# Designing a minibinder for a DUF2344 protein

The surface this binder covers spans helices, a strand and several loops of a DUF2344 domain-containing protein from Porcincola intestinalis. It mixes nonpolar side chains with polar and positively charged ones. The binder has 66 residues and three helices. Nothing here has been measured: all structures and effects on binding are a model's predictions.

Target sequence: MRVRIQYSKQGLLKFIGHLDMMRCFQKLLRRADVDVTFSEGYSPHMVMSYAFPLGVGMTSDSEYVDVDLNRAYSSRELVSLLNEAAPEGLHVLDAREVPLGKGNKGMTLVARADYTLSFRPGHEWDSSVQEAFRSWVKQPVIYAVKKGKKGEKEVDIAPFLYEAVISPEPKRVCGIADEEPEFRKGDLFLSLSAGSGTNIRPDLVMDTFAKDRGLLPDPYRFMINRDEVYADLGGERPGSDRFVPLIGLGTTME

Starting binder: GFDFLSKEDQFKIGITYYQMRESGFSKDKAVELMADFFELTPDDTEEVTDEFTRKNDDLFGEVLNR

The two are predicted to dock like this:
């Protein structure tokens, strides 16, 4: 069976990159004695795929890894086993069964991600910069420069800034949370296109704003948290929201 | 170059590339996203995936050489 595991990455784990996170999660599965499926061949490895690897220096309330298991677990049992073995800074929130097949992997489904950006002490914007940001995000066209294999490209990111607000209100997270997101006055909320389509990083957005408004670079201004990762269901399901947290595409295992 | 990566880490990158290609990502799209995932340049990412493809042609070549 294939299970989508939802987990948070907090504290000192924000300083490790994806290769180290992969190693960390593999060790976690071994310590928990979870019956993980291994690949065939002379170089076996755990059958796992991460939906949307998180960059070094960010925290997250909701990350996803799909893992193939050789036996059935209940969601509650699996969450308990993983959390008993988890290192500090990693907390498993849920585990749900997802359909097999290439089109159902989290990495294929990612279309949008939400971020909360908090100011480090002494790096806050004043009210004039706040108002400049509110004005800037409303522009019909915003050119950012993305680095690619063949050099730099200008990309209009305005269509891909789904939300960009200061002093964010609590955001409802469909299908997952009894908890409201914790936002402070003056924090930024960004909801951005992500994944296989157009992938817009929060640092690209903020660097573009700073450049367009002549602000001095400040690479340490923000503490960045990824709040949630979504699939795009489009208009194919009557009455359902277009963007659904990846956990919402799974079925609780009883 | 990718000489700073251990053999184990190169294999993890290569398996991620295989998974993306098996799932229908083009080589260019996979390299673009993987460069972000692994905090590598696109050139270094492509070099690691090309070397992985060459070394593992017998096992993964049908998918990786599409």
């Amino acid at each position: 069976m294939r299970v989508r595991i939802q987990y948070s990455k907090q504290g000192l784990l924000k300083f490790i990159g994806h290769l180290d996170m992969m190693r960390c999660f593999q060790k976690l599965l071994r310590r928990a004695d979870v019956d993980v499926t291994f690949s065939e061949g002379y170089s076996p490895h755990m059958v796992m795929s991460y939906a949307f690897p998180l960059g070094v220096g960010m925290t997250s309330d909701s990350e996803y890894v799909d893992v193939d298991l050789n036996r059935a677990y209940s969601s509650r049992e699996l969450v308990s086993l993983l959390n008993e073995a988890a290192p500090e800074g990693l907390h498993v929130l849920d585990a749900r069964e997802v359909p097999l097949g290439k089109g159902n992997k989290g990495m294929t489904l990612v279309a949008r991600a939400d971020y909360t950006l908090s100011f480090r002490p002494g790096h806050e914007w004043d009210s004039s910069v706040q108002e400049a940001f509110r004005s800037w995000v409303k522009q019909p066209v915003i050119y950012a420069v993305k680095k690619g294999k063949k050099g730099e490209k200008e990309v209009d990111i305005a269509p891909f800034l789904y939300e960009a607000v200061i002093s964010p209100e609590p955001k409802r997270v469909c299908g997952i949370a009894d908890e409201e997101p914790e936002f402070r006055k003056g924090d930024l909320f960004l909801s951005l296109s992500a994944g296989s389509g157009t992938n817009i990083r929060p640092d690209l957005v903020m660097d573009t704003f700073a450049k367009d408004r002549g602000l001095l670079p400040d690479p340490y201004r923000f503490m960045i948290n990824r709040d949630e990762v979504y699939a795009d269901l489009g208009g194919e399901r009557p009455g359902s929201d277009r963007f659904v947290p990846l956990i919402g595409l799974g079925t609780t295992m009883e | 170059g990718f000489d700073f990566l251990s053999k184990e880490d190169q294999f993890k990158i290569g398996i991620t590339y295989y998974q993306m290609r098996e799932s229908g990502f083009s080589k260019d799209k996979a390299v673009e996203l993987m460069a972000d995932f692994f905090e590598l340049t696109p050139d270094d990412t492509e070099e690691v995936t090309d070397e992985f493809t060459r070394k593992n042609d017998d096992l993964f070549g049908e998918v990786l050489n599409r």

All mutations are in the binder. Each mutant is made from and compared with the running best, initially the starting design.

1. What does M20K do, given that M20 in the first helix rests against target M107? Computed binding goes down sharply, and the mutant cannot be placed reliably on the target. A charged lysine probably suits this nonpolar neighbour poorly.

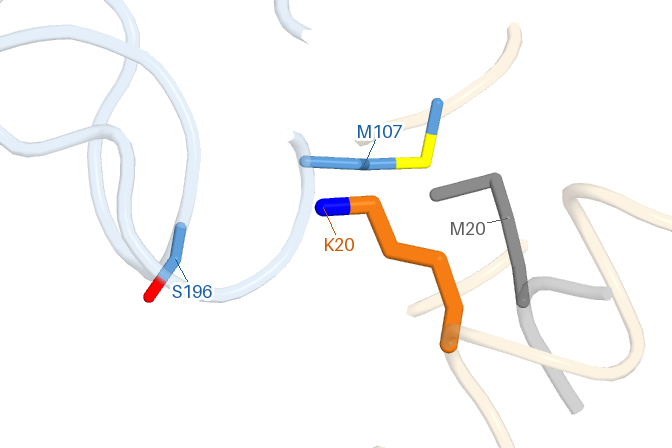
M20K near target M107 and S196, with the old side chain gray, the new one orange and target residues blue. Each close-up shows one of several predicted models, with close polar atoms joined by dashes; the text goes by what most predictions agree on, which may be fewer bonds.

2. Binder Q19 hydrogen-bonds to the backbone of target M48 and touches target M107, so how does Q19W fare? It ranks far worse, with no dependable bound arrangement. The bulky ring likely cannot reproduce the hydrogen bond that a slim glutamine makes to the strand.

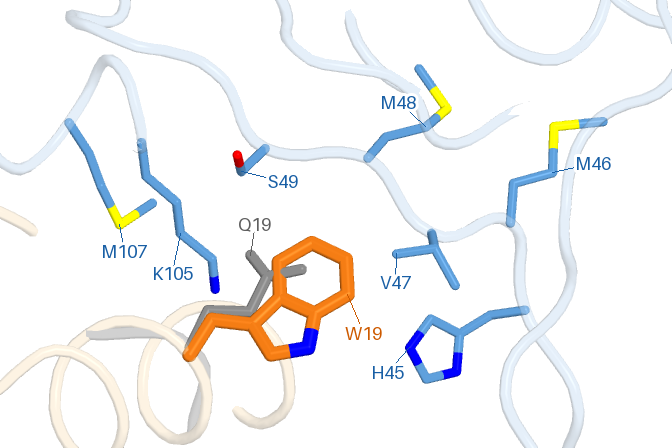
Q19W, overlaid on the earlier pose, with target H45, M48, S49 and M107.

3. What follows from L33I and E46R, where L33 touches target N199 and E46 forms a salt bridge with target K149? The mutant is predicted to bind worse, and its placement is uncertain. Arginine may repel the lysine, although the branched isoleucine could also be responsible.

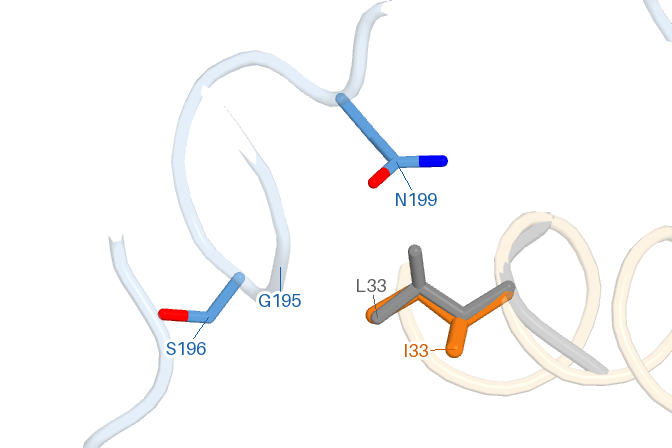
L33I, overlaid on the earlier pose, with target G195, S196 and N199.

4. Binder E22 pairs with target K105 and touches K102 beside it, while binder E39 hydrogen-bonds to the backbone of target V56. What happens with E22W and E39M? Together they are predicted to diminish binding greatly, leaving no trustworthy pose. Losing either polar interaction could account for this.

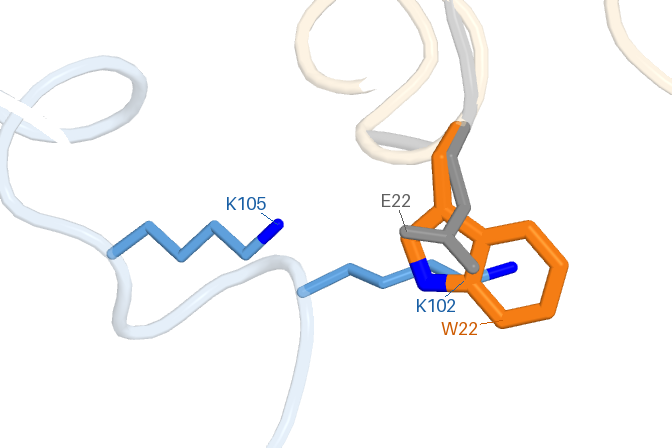
E22W, overlaid on the earlier pose, with target K102 and K105.

5. How do D9H and L33S fare, when D9 touches target L19 and pairs with target R23, and L33 meets target N199? The mutant ranks much worse, and its contacts cannot be assigned with confidence. Histidine presumably gives up the salt bridge, while serine offers less nonpolar surface and less support for a helix.

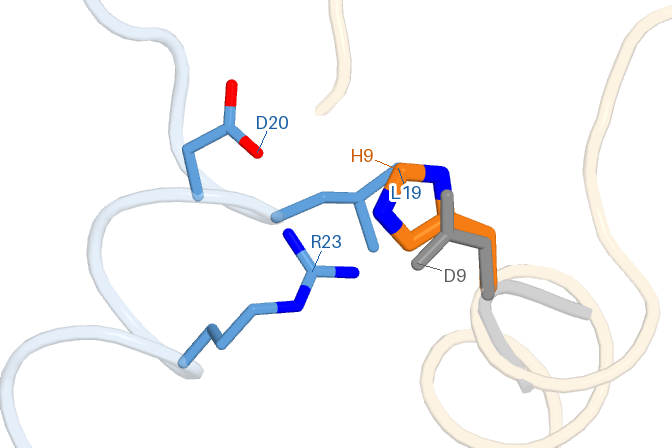
D9H, overlaid on the earlier pose, with target L19, D20 and R23.

6. In the loop after the binder's first helix, F25 lies against target M107 and S196. What does F25H do? Computed binding goes down, and no clear pose emerges. The site seems to prefer phenylalanine to a smaller, more polar ring.

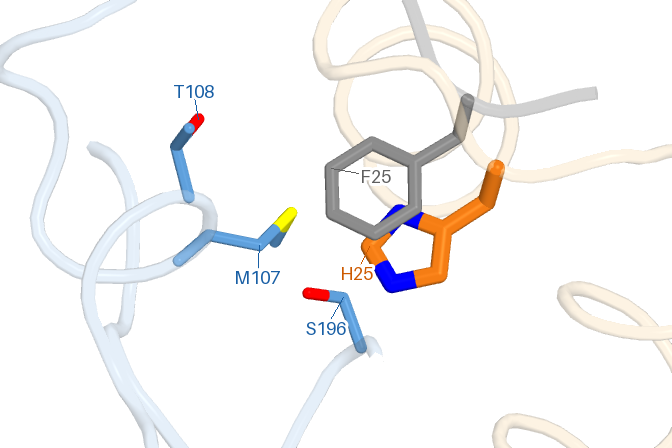
F25H with target M107, T108 and S196.

7. Binder K12 touches target L19 and M22 near the positive R23, and binder F37 rests on target F52 and P53. What comes of K12Q with F37W? This mutant ranks far better and becomes the running best. Q12 keeps the contact with target M22 and hydrogen-bonds to target Q26, while W37 sits on target P53. Binder F38 also reaches target M22, though binder E46 loses its packing against target K149. Relief of charge repulsion and a broader ring may both help, but their shares cannot be separated.

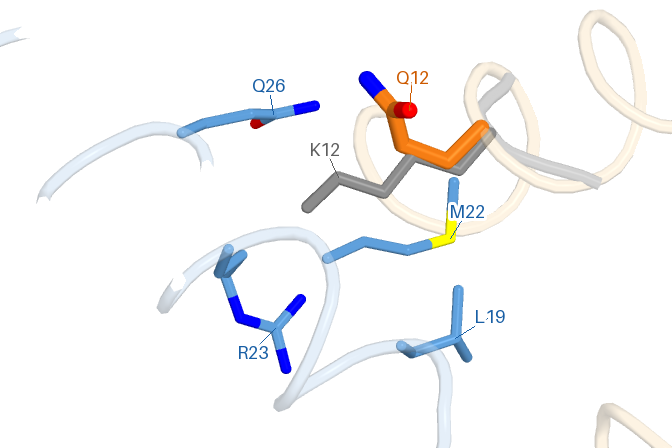
K12Q with target L19, M22, R23 and Q26.

8. What is the effect of S23E, where serine only grazes target K102, K105, M107 and T108? It is predicted to boost binding and is carried forward. E23 hydrogen-bonds to target T108 and the backbone of target G103, and lies against target K105 and M107. The longer, acidic side chain apparently spans a gap to this lysine-rich loop.

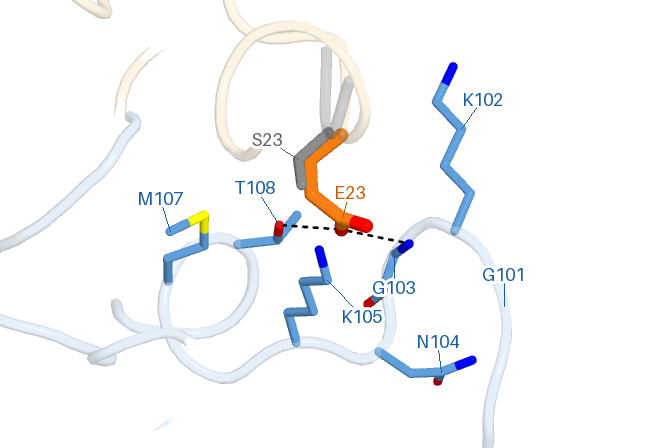
S23E with target K102, G103, K105, M107 and T108.

9. Binder I15 contacts target H45, and binder G24 hardly reaches target K102. How does I15Y with G24E compare? Computed binding is about level, so neither mutation is kept. E24 forms a salt bridge with target K102, but Y15 only brushes target M46 and V47, and binder F11 loses target S43. A gain and a loss may cancel.

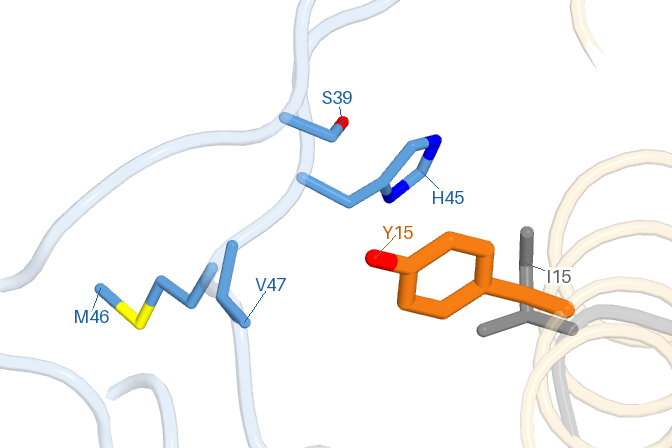
I15Y with target S39, H45, M46 and V47.

10. What about G24D and L59M, with G24 still skimming target K102 and L59 now lacking a consistent target partner? The mutant is predicted to bind better and becomes the running best. D24 makes a salt bridge with target K102, and M59 lies against target G41 and Y42. Among other shifts, binder E23 gains target K102, while binder E23 and F25 both lose target M107. Charge pairing, methionine's flexible reach or both could explain the gain.

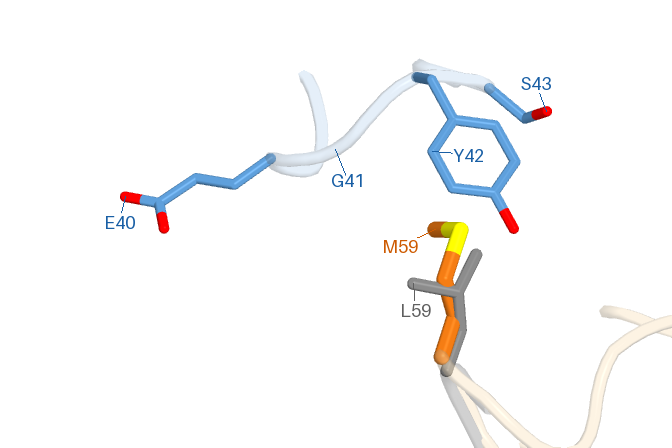
L59M with target E40, G41, Y42 and S43.

11. With D24 now paired to target K102, what does D24L do? Computed binding goes down steeply, and the binder's position becomes uncertain. Leucine cannot form the salt bridge, but neither could the earlier glycine. It may therefore also disturb the binder's loop, as glycine and aspartate adopt turn shapes more readily.

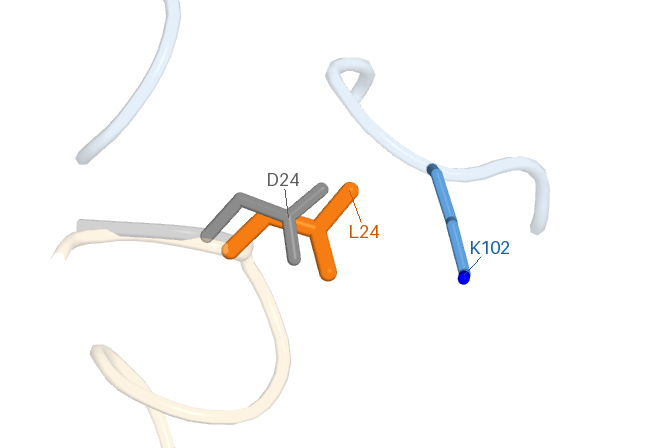
D24L with target K102.

12. Binder F11 covers target S43 and H45, and binder F25 now touches target T108 and S196. Where do F11I and F25D leave the design? It ranks far worse. Neither new residue holds a lasting target contact, and binder W37 and M59 lose target A51 and Y42, respectively. The smaller side chains probably fail to fill the space the rings occupied.

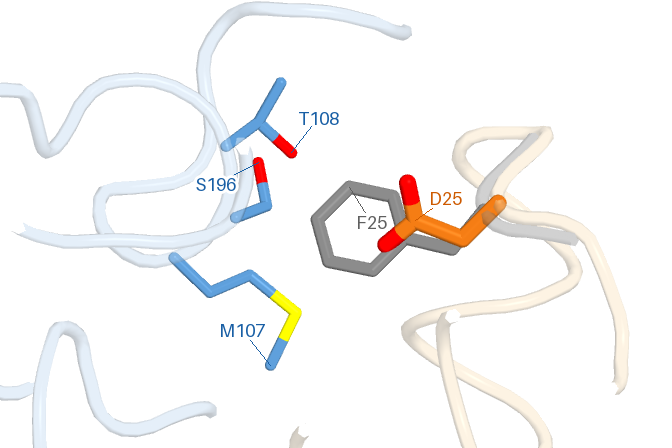
F25D with target M107, T108 and S196.

13. How does Q12I fare, given that Q12 touches target M22 and hydrogen-bonds to target Q26? It is predicted to diminish binding. I12 contacts target L19 and M22, but its side chain cannot hydrogen-bond. Since both residues are neutral, glutamine seems to offer more than the removal of lysine's charge.

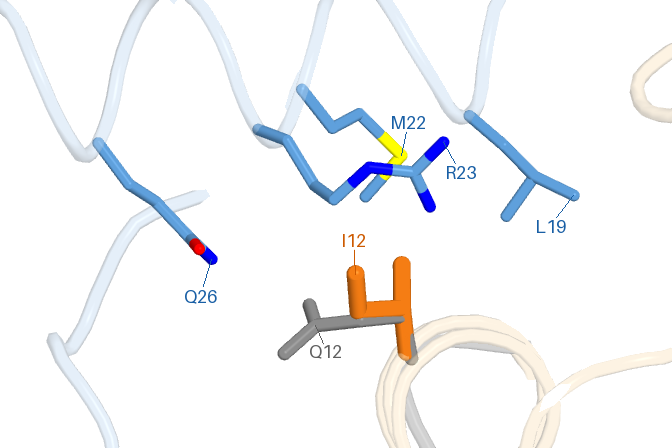
Q12I with target L19, M22, R23 and Q26.

14. Binder D9 touches target L19 and pairs with target R23, while binder K29 hydrogen-bonds to the backbone of target S196 and G197. What results from D9Y and K29L? The mutant ranks worse. Y9 keeps target L19 and hydrogen-bonds to target D20, L29 simply rests on target S196, and several neighbouring contacts shift. The new interactions likely fail to repay the lost salt bridge and backbone bonds.

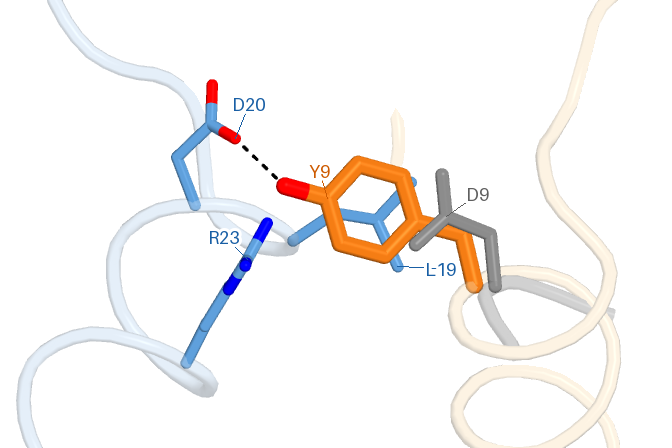
D9Y with target L19, D20 and R23.

15. What do I15V and F25S do, where I15 meets target H45 and F25 meets target T108 and S196? The mutant is predicted to bind much worse. V15 still touches target H45, but S25 has no stable partner and binder W37 loses target A51. The missing ring is the likelier cause, in line with F25H, though valine may contribute.

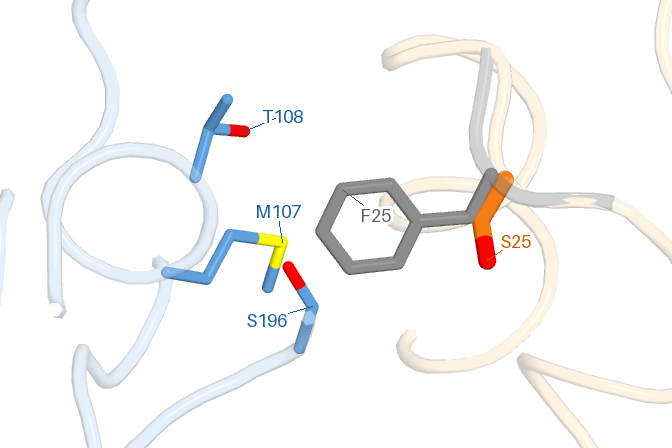
F25S with target M107, T108 and S196.

The best design overall is mutant 10, which carries K12Q, S23E, G24D, F37W and L59M. It ranks far better than the start, and its interface is predicted with confidence.

Final binder: GFDFLSKEDQFQIGITYYQMREEDFSKDKAVELMADWFELTPDDTEEVTDEFTRKNDDMFGEVLNR

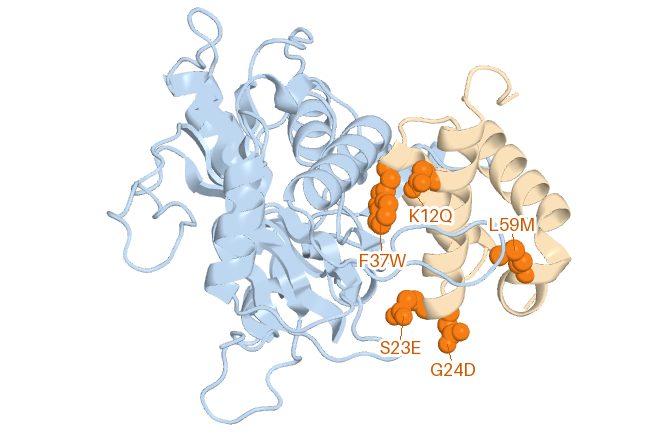
The final complex, with the target pale blue, the binder pale orange and side chains that differ from the start as orange spheres.

The predictions favor acidic binder residues facing the target's positive charges: D9 at target R23, and E22, E23 and D24 along the loop bearing target K102 and K105. They also favor hydrogen-bonding side chains, with Q12 at target Q26, and Q19 and K29 at the target's backbone. Nonpolar binder residues supply the packing, notably F25 at target T108 and S196, F11 at target H45, W37 at target P53 and M59 at target Y42. Single mutations support the choices at binder positions 12, 19, 20, 23, 24 and 25, while the others rest on paired mutations and modelled contacts. In the binder, the predictions argue against lysine at 20, a bulky ring at 19, branched nonpolar residues at 12 or 24, and smaller polar residues at 25.